Changing an antibody Fv against bacterial ThiS

The target is ThiS, a small bacterial sulfur carrier in thiamine biosynthesis. The site is a surface of loops and short helices, with proline-rich stretches, aliphatic patches and scattered charges. All structures and outcomes here come from modelling, and none has been measured experimentally.

Target sequence: MPTLRINGETRDAPTPLAIDALLVHLGRDPSLPGVAVAVGDRVVPRSLWPTTEVADGDHVEIITASQGG

Starting Fv: VH: EVQLVESGGALVQPGRSLRLSCAASGFFSSFLNLHWVRQAPGKGLEWVSGIRSAGDYTGYADSVKGRFTISRDNAKNSLYLQVNSLRAEDTALYYCVKPPSIVISSSGDLKETYYWGQGTLVTVSS VL: DIVMTQFPLSLPVTPGEPASISCRSSQSLLDSDGYSFLDWYLQKPGQSPQLLIYLASNRASGVPDRFSGSGSGTDFTLKISRVEAEDVGVYYCMQSLEPTTFGQGTRLEIK

Modelled complex:
């Protein structure tokens, strides 16, 4: 099974997949605000999530921000 | 390396149906966007249908809505296009396509990936 | 559907000279992050299309640097700084913001 490093932890993931599909795979709704994604050292803008793929062994950081009222 | 191989094209009479297939060799994931694109003889490229990786989104060109159905079988690494009620204007070479997407390496280098098959010919003639 | 219009449709060029192909969309291809969802393809005779440029200005792997893309929103240009014999074929712009659509193609020929 291909794997990713997600927030420092190794996870099984069916790579290659687009970032929006990765978020769905992880049980997250990619349409919700307050989520940022980086692959390696690059922050990937939300508009590019459907067309940016992660591959076996990629390091992915998923950052969620608390929304103050 | 990934190759996309289309099959199922034939010479048929108007009103008939065909099932076009696209088999991937190499790695193939149900999470990739895939399209059918056609090209009539001597004409330009026309997008026909697509199936997206996020959710079960399918789309169709207006010219084929209601007649064509896109589907995929992940166990067989295959994409399909059911083409019903064929018309003379459907005569074309039909390509299976993985549209461009960006892959970011662990070193931060960008690489695009995309694939086109060689096409399967559908000829609709009386 | 977003209509993609290319100019010119036929482009005879002398080898070594520059060439320019325009593509206009009926709606903006610009997203909220400032990216234009416009790709350029070359289809050489008897071959499947090859990607030249993605996201308006990014050169695909293996594409010579004499090819460049520019433009944003609705108006886009593909430039070839010095045309070579191997550049013969039909050039298509393609939008991927909404259901994909192609321009009519520009046939580049050596005169």
């Amino acid at each position: 099974m291909p794997t990713l490093r997600i927030n420092g932890e190794t996870r099984d993931a069916p790579t290659p997949l687009a970032i929006d599909a990765l978020l769905v795979h992880l049980g997250r709704d990619p349409s919700l605000p307050g989520v940022a994604v980086a692959v390696g050292d690059r922050v990937v803008p939300r508009s590019l999530w459907p067309t940016t793929e992660v591959a076996d062994g990629d390091h992915v950081e998923i950052i969620t921000a608390s929304q103050g009222g | 390396e990934v190759q996309l191989v289309e099959s199922g094209g034939a010479l048929v009479q108007p009103g008939r149906s065909l099932r076009l297939s696209c088999a991937a060799s190499g790695f193939f994931s149900s999470f990739l966007n895939l399209h059918w694109v056609r090209q009539a003889p001597g004409k330009g490229l026309e997008w026909v249908s697509g199936i997206r990786s996020a959710g079960d989104y399918t789309g169709y060109a207006d010219s084929v809505k209601g007649r064509f159905t896109i589907s995929r079988d992940n166990a067989k690494n295959s994409l399909y296009l059911q083409v019903n009620s064929l018309r003379a204007e459907d005569t074309a070479l039909y390509y299976c396509v993985k549209p461009p997407s960006i892959v970011i390496s662990s070193s931060g280098d960008l690489k695009e990936t995309y694939y086109w098959g060689q096409g399967t010919l559908v000829t609709v003639s009386s | 559907d977003i209509v993609m219009t290319q100019f010119p449709l036929s482009l005879p060029v002398t080898p070594g000279e520059p060439a320019s192909i325009s593509c206009r969309s009926s709606q903006s291809l610009l997203d909220s992050d400032g990216y234009s969802f416009l790709d350029w393809y070359l289809q050489k005779p008897g071959q499947s299309p090859q990607l030249l440029i993605y996201l308006a200005s990014n050169r695909a792997s293996g594409v010579p640097d004499r090819f460049s893309g520019s433009g944003s929103g609705t108006d886009f240009t593909l430039k070839i700084s010095r045309v070579e014999a191997e550049d013969v074929g039909v050039y298509y712009c393609m939008q991927s913001l909404e259901p994909t659509t192609f321009g009519q193609g520009t046939r580049l020929e050596i005169k």

Binder residues carry H: for the heavy chain or L: for the light chain, and unprefixed residues belong to the target. Numbering is sequential along each chain.

In the starting design, CDR-H1 lies against Pro14 to Leu17 and Ala21. CDR-H3 runs along Thr51 to Glu53, forms a salt bridge from H:Lys98 to Glu53, and reaches Val39 and Arg42. The light chain covers Pro45, Ser47 and Leu48. This design serves as the current lead until a mutant improves on it.

The first mutant, H:Phe27Met with L:Phe37Val, is predicted to bind more weakly. In the current lead, H:Phe27 rests against Thr15 and Pro16, and L:Phe37 against Ser47. Losing these broad rings may cost useful surface, but the mutant cannot be placed reliably, so the cause is uncertain. Neither change is kept.

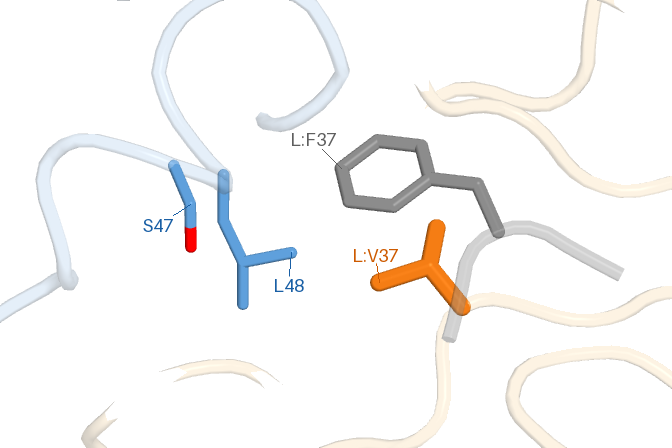
L:Phe37Val near Ser47 and Leu48, with the old side chain gray, the new one orange and target residues blue. Each close-up shows one of several predicted models, with close polar atoms joined by dashes; a bond that most other predictions lack is treated as absent in the text.

H:Ala54Leu is predicted to be strongly beneficial. The alanine in CDR-H2 makes no lasting contact, whereas leucine reaches Asp20, Ala21 and Val24 on a target helix. Covering this largely nonpolar patch probably outweighs the contacts lost from H:Ser101 to Thr51 and from L:Leu55 to Leu48. This mutant becomes the current lead.

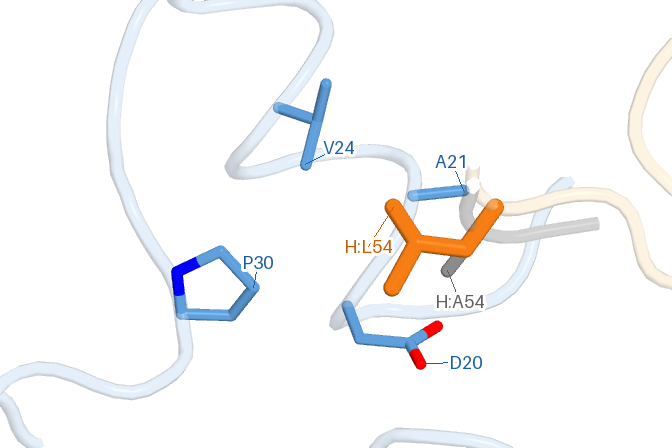
H:Ala54Leu beside Asp20, Ala21, Val24 and Pro30.

With H:Ser53Asn, H:Ile102Val, H:Ile104Pro and L:Phe37Thr together, predicted binding is much weaker. Beforehand, H:Ser53 only grazes Ala21, H:Ile102 contacts Thr52 and pairs its backbone with Thr51 and Glu53, H:Ile104 meets Val39 and Arg42, and L:Phe37 meets Leu48. Smaller side chains and a backbone-restricting proline could disturb this arrangement, but no dependable pose emerges to show how. The changes are dropped.

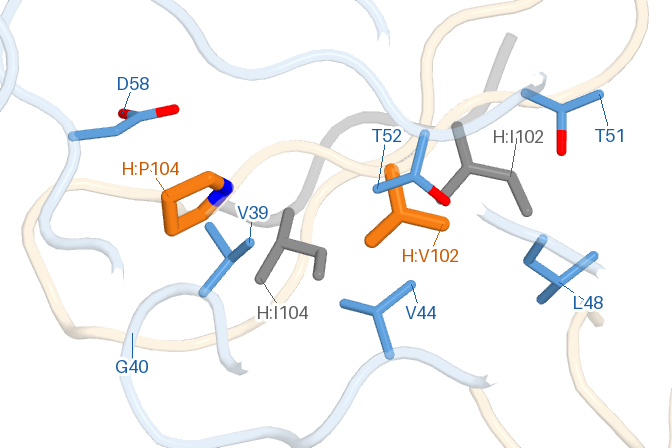
H:Ile102Val and H:Ile104Pro near Val39, Val44, Leu48, Thr51 and Thr52.

The pair H:Phe31Tyr and H:Ser101Ala is predicted to bind better. Tyrosine keeps the ring's contacts with Pro14 and Leu17 and adds Ala21. Alanine stays against Glu53 without the serine's hydrogen bond, which therefore seems dispensable. The gain cannot be divided between the changes, and both enter the current lead.

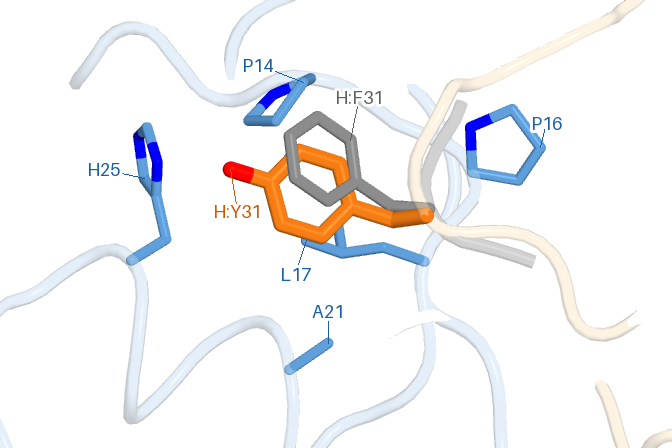
H:Phe31Tyr among Pro14, Pro16, Leu17, Ala21 and His25.

Combining H:Ile102Leu with H:Leu110Gly is expected to hurt considerably. Leucine at H:102 preserves the backbone hydrogen bonds but loses Thr52, and glycine at H:110 leaves Arg42 untouched. H:Ile104 also gives up Arg42 while gaining Thr52. An arginine's long stem offers surface for nonpolar neighbours, so uncovering it may be part of the cost. The current lead stays.

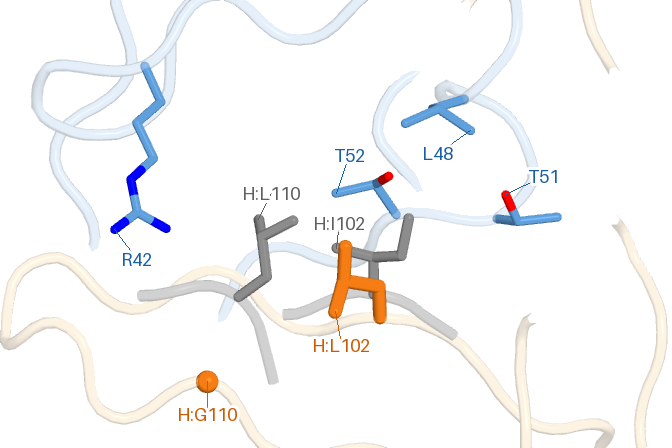
H:Ile102Leu and H:Leu110Gly with Arg42, Leu48, Thr51 and Thr52.

L:Asp33Glu is predicted to be neutral. The aspartate in CDR-L1 touches Pro45 and Ser47 and hydrogen bonds to the serine's side chain and backbone. The longer glutamate retains only Pro45, suggesting that those bonds add little net stability, perhaps because water can replace them. The change is not adopted here.

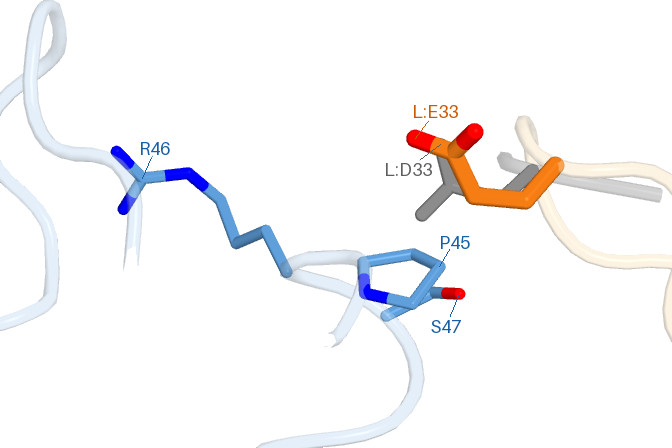
L:Asp33Glu beside Pro45, Arg46 and Ser47.

H:Val103Arg leaves predicted binding about the same. Valine hardly reaches Glu53, while arginine lies along Glu53 and Ala55 without forming a salt bridge. The extra contact may only offset the cost of ordering a flexible side chain. The current lead is unchanged.

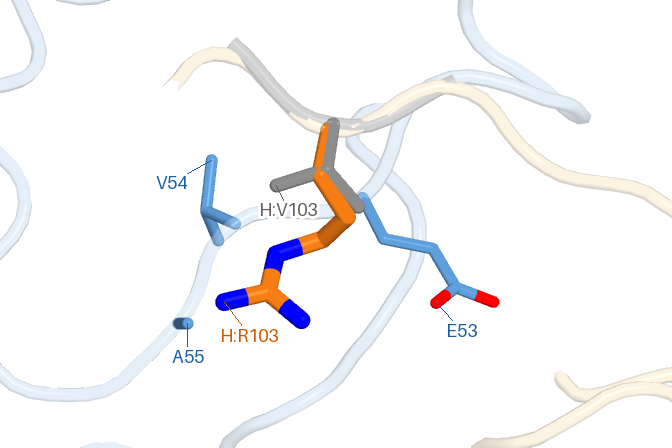
H:Val103Arg next to Glu53, Val54 and Ala55.

H:Leu54Tyr is predicted to bind about as well as the current lead. The ring still covers Ala21 and Val24, though it loses Asp20. The nonpolar part of this patch apparently accepts either an aliphatic or an aromatic partner. Leucine is retained.

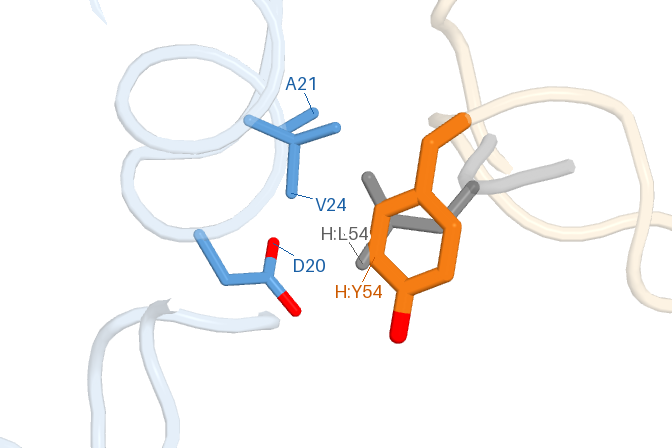
H:Leu54Tyr against Asp20, Ala21 and Val24.

When H:Val103Arg is paired with H:Thr113Ser, predicted binding is stronger. Arginine again contacts Glu53 and Ala55, and now forms a salt bridge with Glu53. Serine at H:113, like threonine, only brushes Glu53. Since arginine alone was neutral, the smaller serine may let it settle into place, although serine is never tried alone. This mutant becomes the current lead.

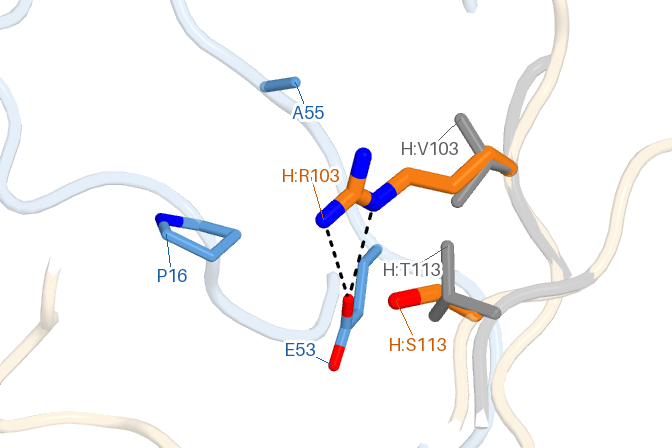
H:Val103Arg and H:Thr113Ser near Pro16, Glu53 and Ala55.

The mutant carrying H:Leu32Tyr, H:Leu54Trp, H:Ala101Thr and H:Ile104Trp is predicted to be strongly deleterious. Its new contacts look attractive: H:Tyr32 hydrogen bonds to Glu53 and the Pro16 and Leu17 backbone, H:Trp54 to Asp20, and H:Thr101 to Glu53. H:Trp104 trades Val39 for Val44, and H:Arg103 gains a salt bridge with Asp58. However, H:Lys98 loses its salt bridge with Glu53, and H:Ile102 loses Leu48 and Thr52. The added bulk may displace these central contacts, and the set is discarded.

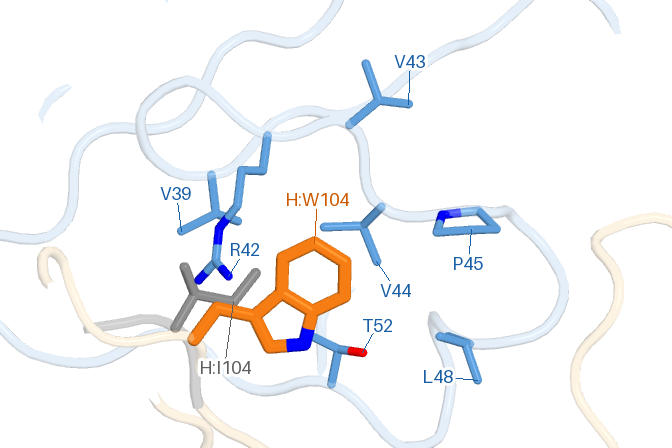
H:Ile104Trp near Val39, Arg42, Val44, Leu48 and Thr52.

H:Ala101Ser, H:Arg103Lys, L:Asp31Gln and L:Phe37Tyr together are predicted to bind far worse. They alter the current lead's contacts with Glu53 and Ala55 on the heavy side, and its L:Asp31 hydrogen bond to Ser47 and ring contact with Leu48 on the light side. The modelled placement is too uncertain to explain the loss, and none is carried forward.

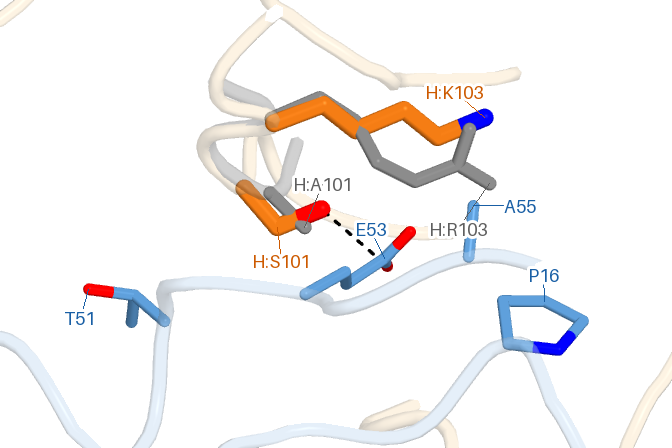
H:Ala101Ser and H:Arg103Lys near Pro16, Thr51, Glu53 and Ala55.

H:Ile102Val with H:Arg103Lys is predicted to bind much more weakly. Valine keeps the backbone pairing but no longer reaches Leu48 or Thr52. Lysine still touches Glu53 but loses the salt bridge and Ala55. Preserving hydrophobicity and charge seems insufficient when side-chain reach and shape differ, though either change could dominate. The current lead stays.

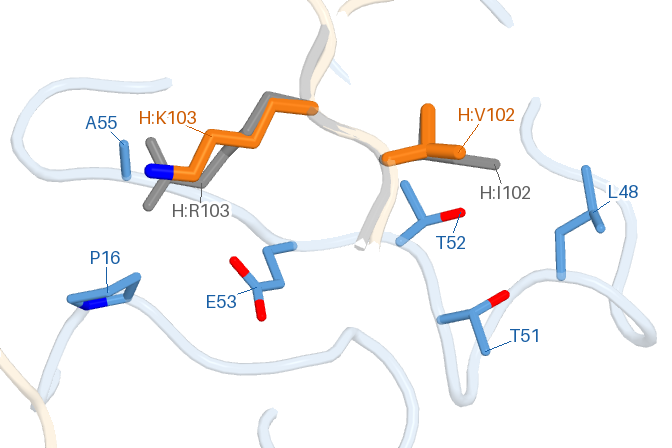
H:Ile102Val and H:Arg103Lys with Leu48, Thr51, Thr52, Glu53 and Ala55.

The combination of H:Asp56Asn and L:Asp33Glu is predicted to be neutral. Neither residue at H:56 engages the target steadily. Glutamate at L:33 touches Pro45 and Ser47 and again loses the hydrogen bonds, consistent with a tolerant position. The pair is set aside.

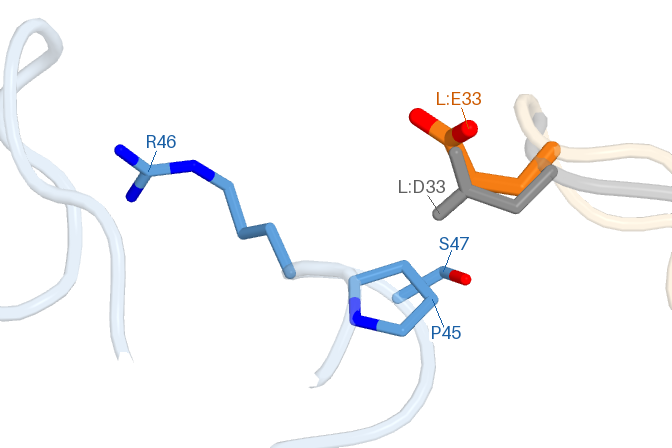
L:Asp33Glu alongside Pro45, Arg46 and Ser47.

A mutant with H:Leu32Ile, H:Leu34Met, H:Glu112Thr and L:Asp33Glu is predicted to bind more tightly. Isoleucine extends the leucine's Pro16 contact to Leu17 and Glu53. Nearby, H:Phe28 gains Pro14 and Thr15, including a backbone hydrogen bond with Thr15. Positions H:34 and H:112 make no stable contact before or after, and L:Glu33 stays against Pro45 and Ser47 without hydrogen bonds. H:Ile102 loses Leu48, and H:Arg103 loses its Glu53 salt bridge but now pairs with Asp58. A better seated CDR-H1 is a plausible reason for the gain, though no heavy-chain change is isolated. All four join the current lead.

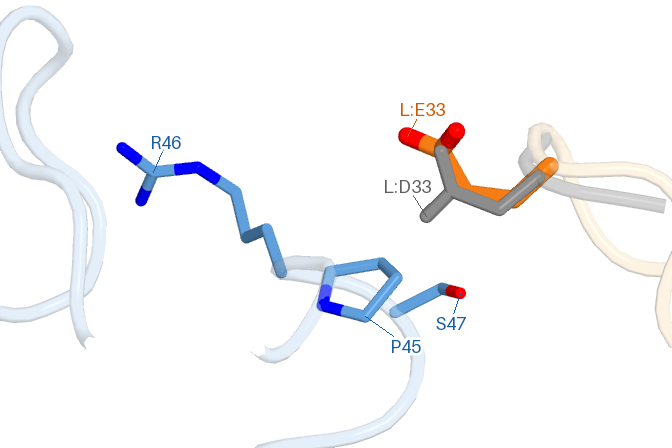
L:Asp33Glu with Pro45, Arg46 and Ser47.

H:Tyr31Phe plus H:Asn33Lys is expected to hurt. Phenylalanine keeps Pro14, Leu17 and Ala21, but a backbone hydrogen bond with Ala18 disappears. Lysine loses the asparagine's hydrogen bond to the Pro50 backbone and finds no replacement. H:Phe27 also leaves Pro16, and H:Phe28 leaves Pro2 and Pro14, suggesting that the whole loop loosens. Both changes are dropped.

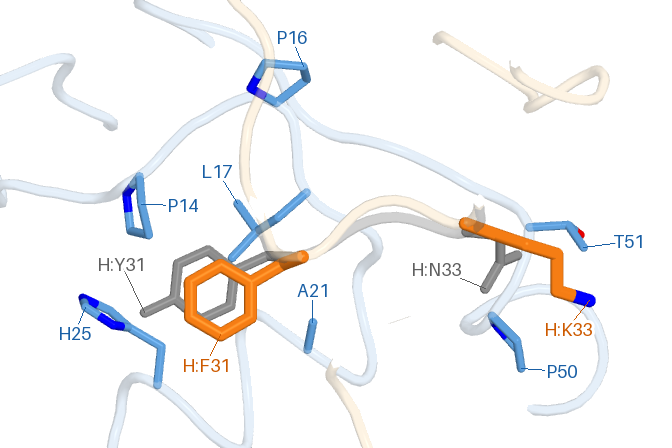
H:Tyr31Phe and H:Asn33Lys near Pro14, Leu17, Ala21, Pro50 and Thr51.

With H:Leu54Lys and H:Arg103Ser, predicted binding is far weaker. Lysine abandons Ala21 and Val24 and only skims Asp20 and Pro30, as might be expected of a charged group at a nonpolar patch. Serine loses Ala55, the Asp58 salt bridge and a hydrogen bond to the Glu53 backbone. CDR-H1 also loses contacts with Thr15 and Ala21. Either change could contribute, and neither is kept.

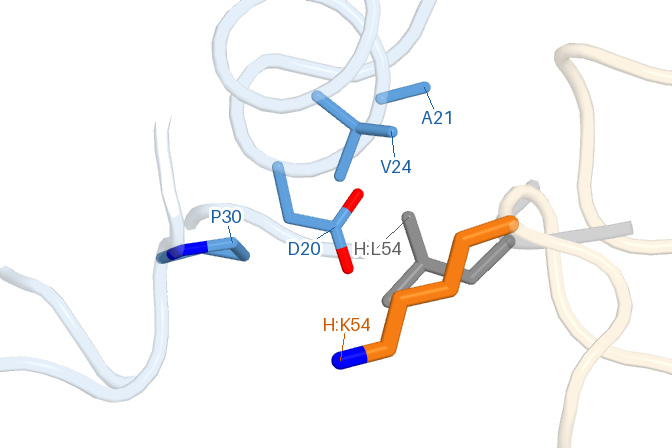
H:Leu54Lys near Asp20, Ala21, Val24 and Pro30.

The best design overall carries H:Phe31Tyr, H:Leu32Ile, H:Leu34Met, H:Ala54Leu, H:Ser101Ala, H:Val103Arg, H:Glu112Thr, H:Thr113Ser and L:Asp33Glu. It is predicted to bind far better than the starting design, with a confidently modelled interface.

Final Fv: VH: EVQLVESGGALVQPGRSLRLSCAASGFFSSYINMHWVRQAPGKGLEWVSGIRSLGDYTGYADSVKGRFTISRDNAKNSLYLQVNSLRAEDTALYYCVKPPAIRISSSGDLKTSYYWGQGTLVTVSS VL: DIVMTQFPLSLPVTPGEPASISCRSSQSLLDSEGYSFLDWYLQKPGQSPQLLIYLASNRASGVPDRFSGSGSGTDFTLKISRVEAEDVGVYYCMQSLEPTTFGQGTRLEIK

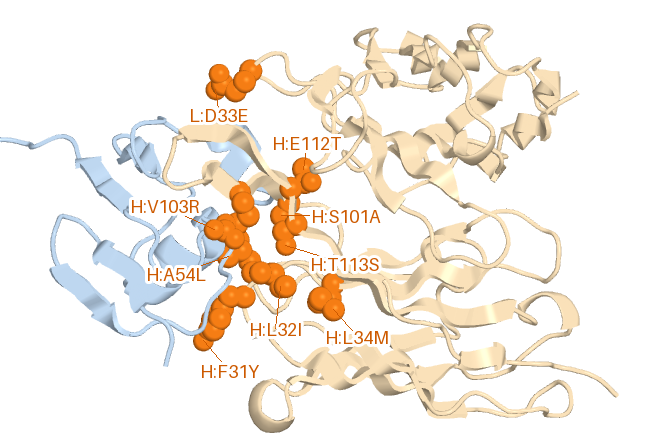
The final complex, with the target pale blue, the binder pale orange and side chains that differ from the start as orange spheres.

The predictions favor nonpolar coverage of Ala21 and Val24 from H:54, where leucine gives the clearest single gain and tyrosine does about as well. Along Pro14 to Leu17, they favor aromatic rings at H:27, H:28 and H:31 with isoleucine at H:32, while H:Asn33 holds the Pro50 backbone.

In CDR-H3, the favored arrangement has H:Ile102 against Thr52 with its backbone paired to Thr51 and Glu53, aliphatic H:Ile104 and H:Leu110 around Arg42, and a small residue at H:101. H:Lys98 and H:Arg103 meet the acidic Glu53 and Asp58, with the arginine's predicted benefit appearing alongside H:Ser113. The light chain covers Pro45 to Leu48 with L:Asp31, L:Tyr35 and L:Phe37, and accepts either acid at L:33.

The predictions argue against adding several bulky residues at once, even when they bring hydrogen bonds. Replacing H:Ile102, H:Arg103 or L:Phe37, or putting lysine at H:33 or H:54, also accompanies weaker predicted binding, though always in combination with other changes.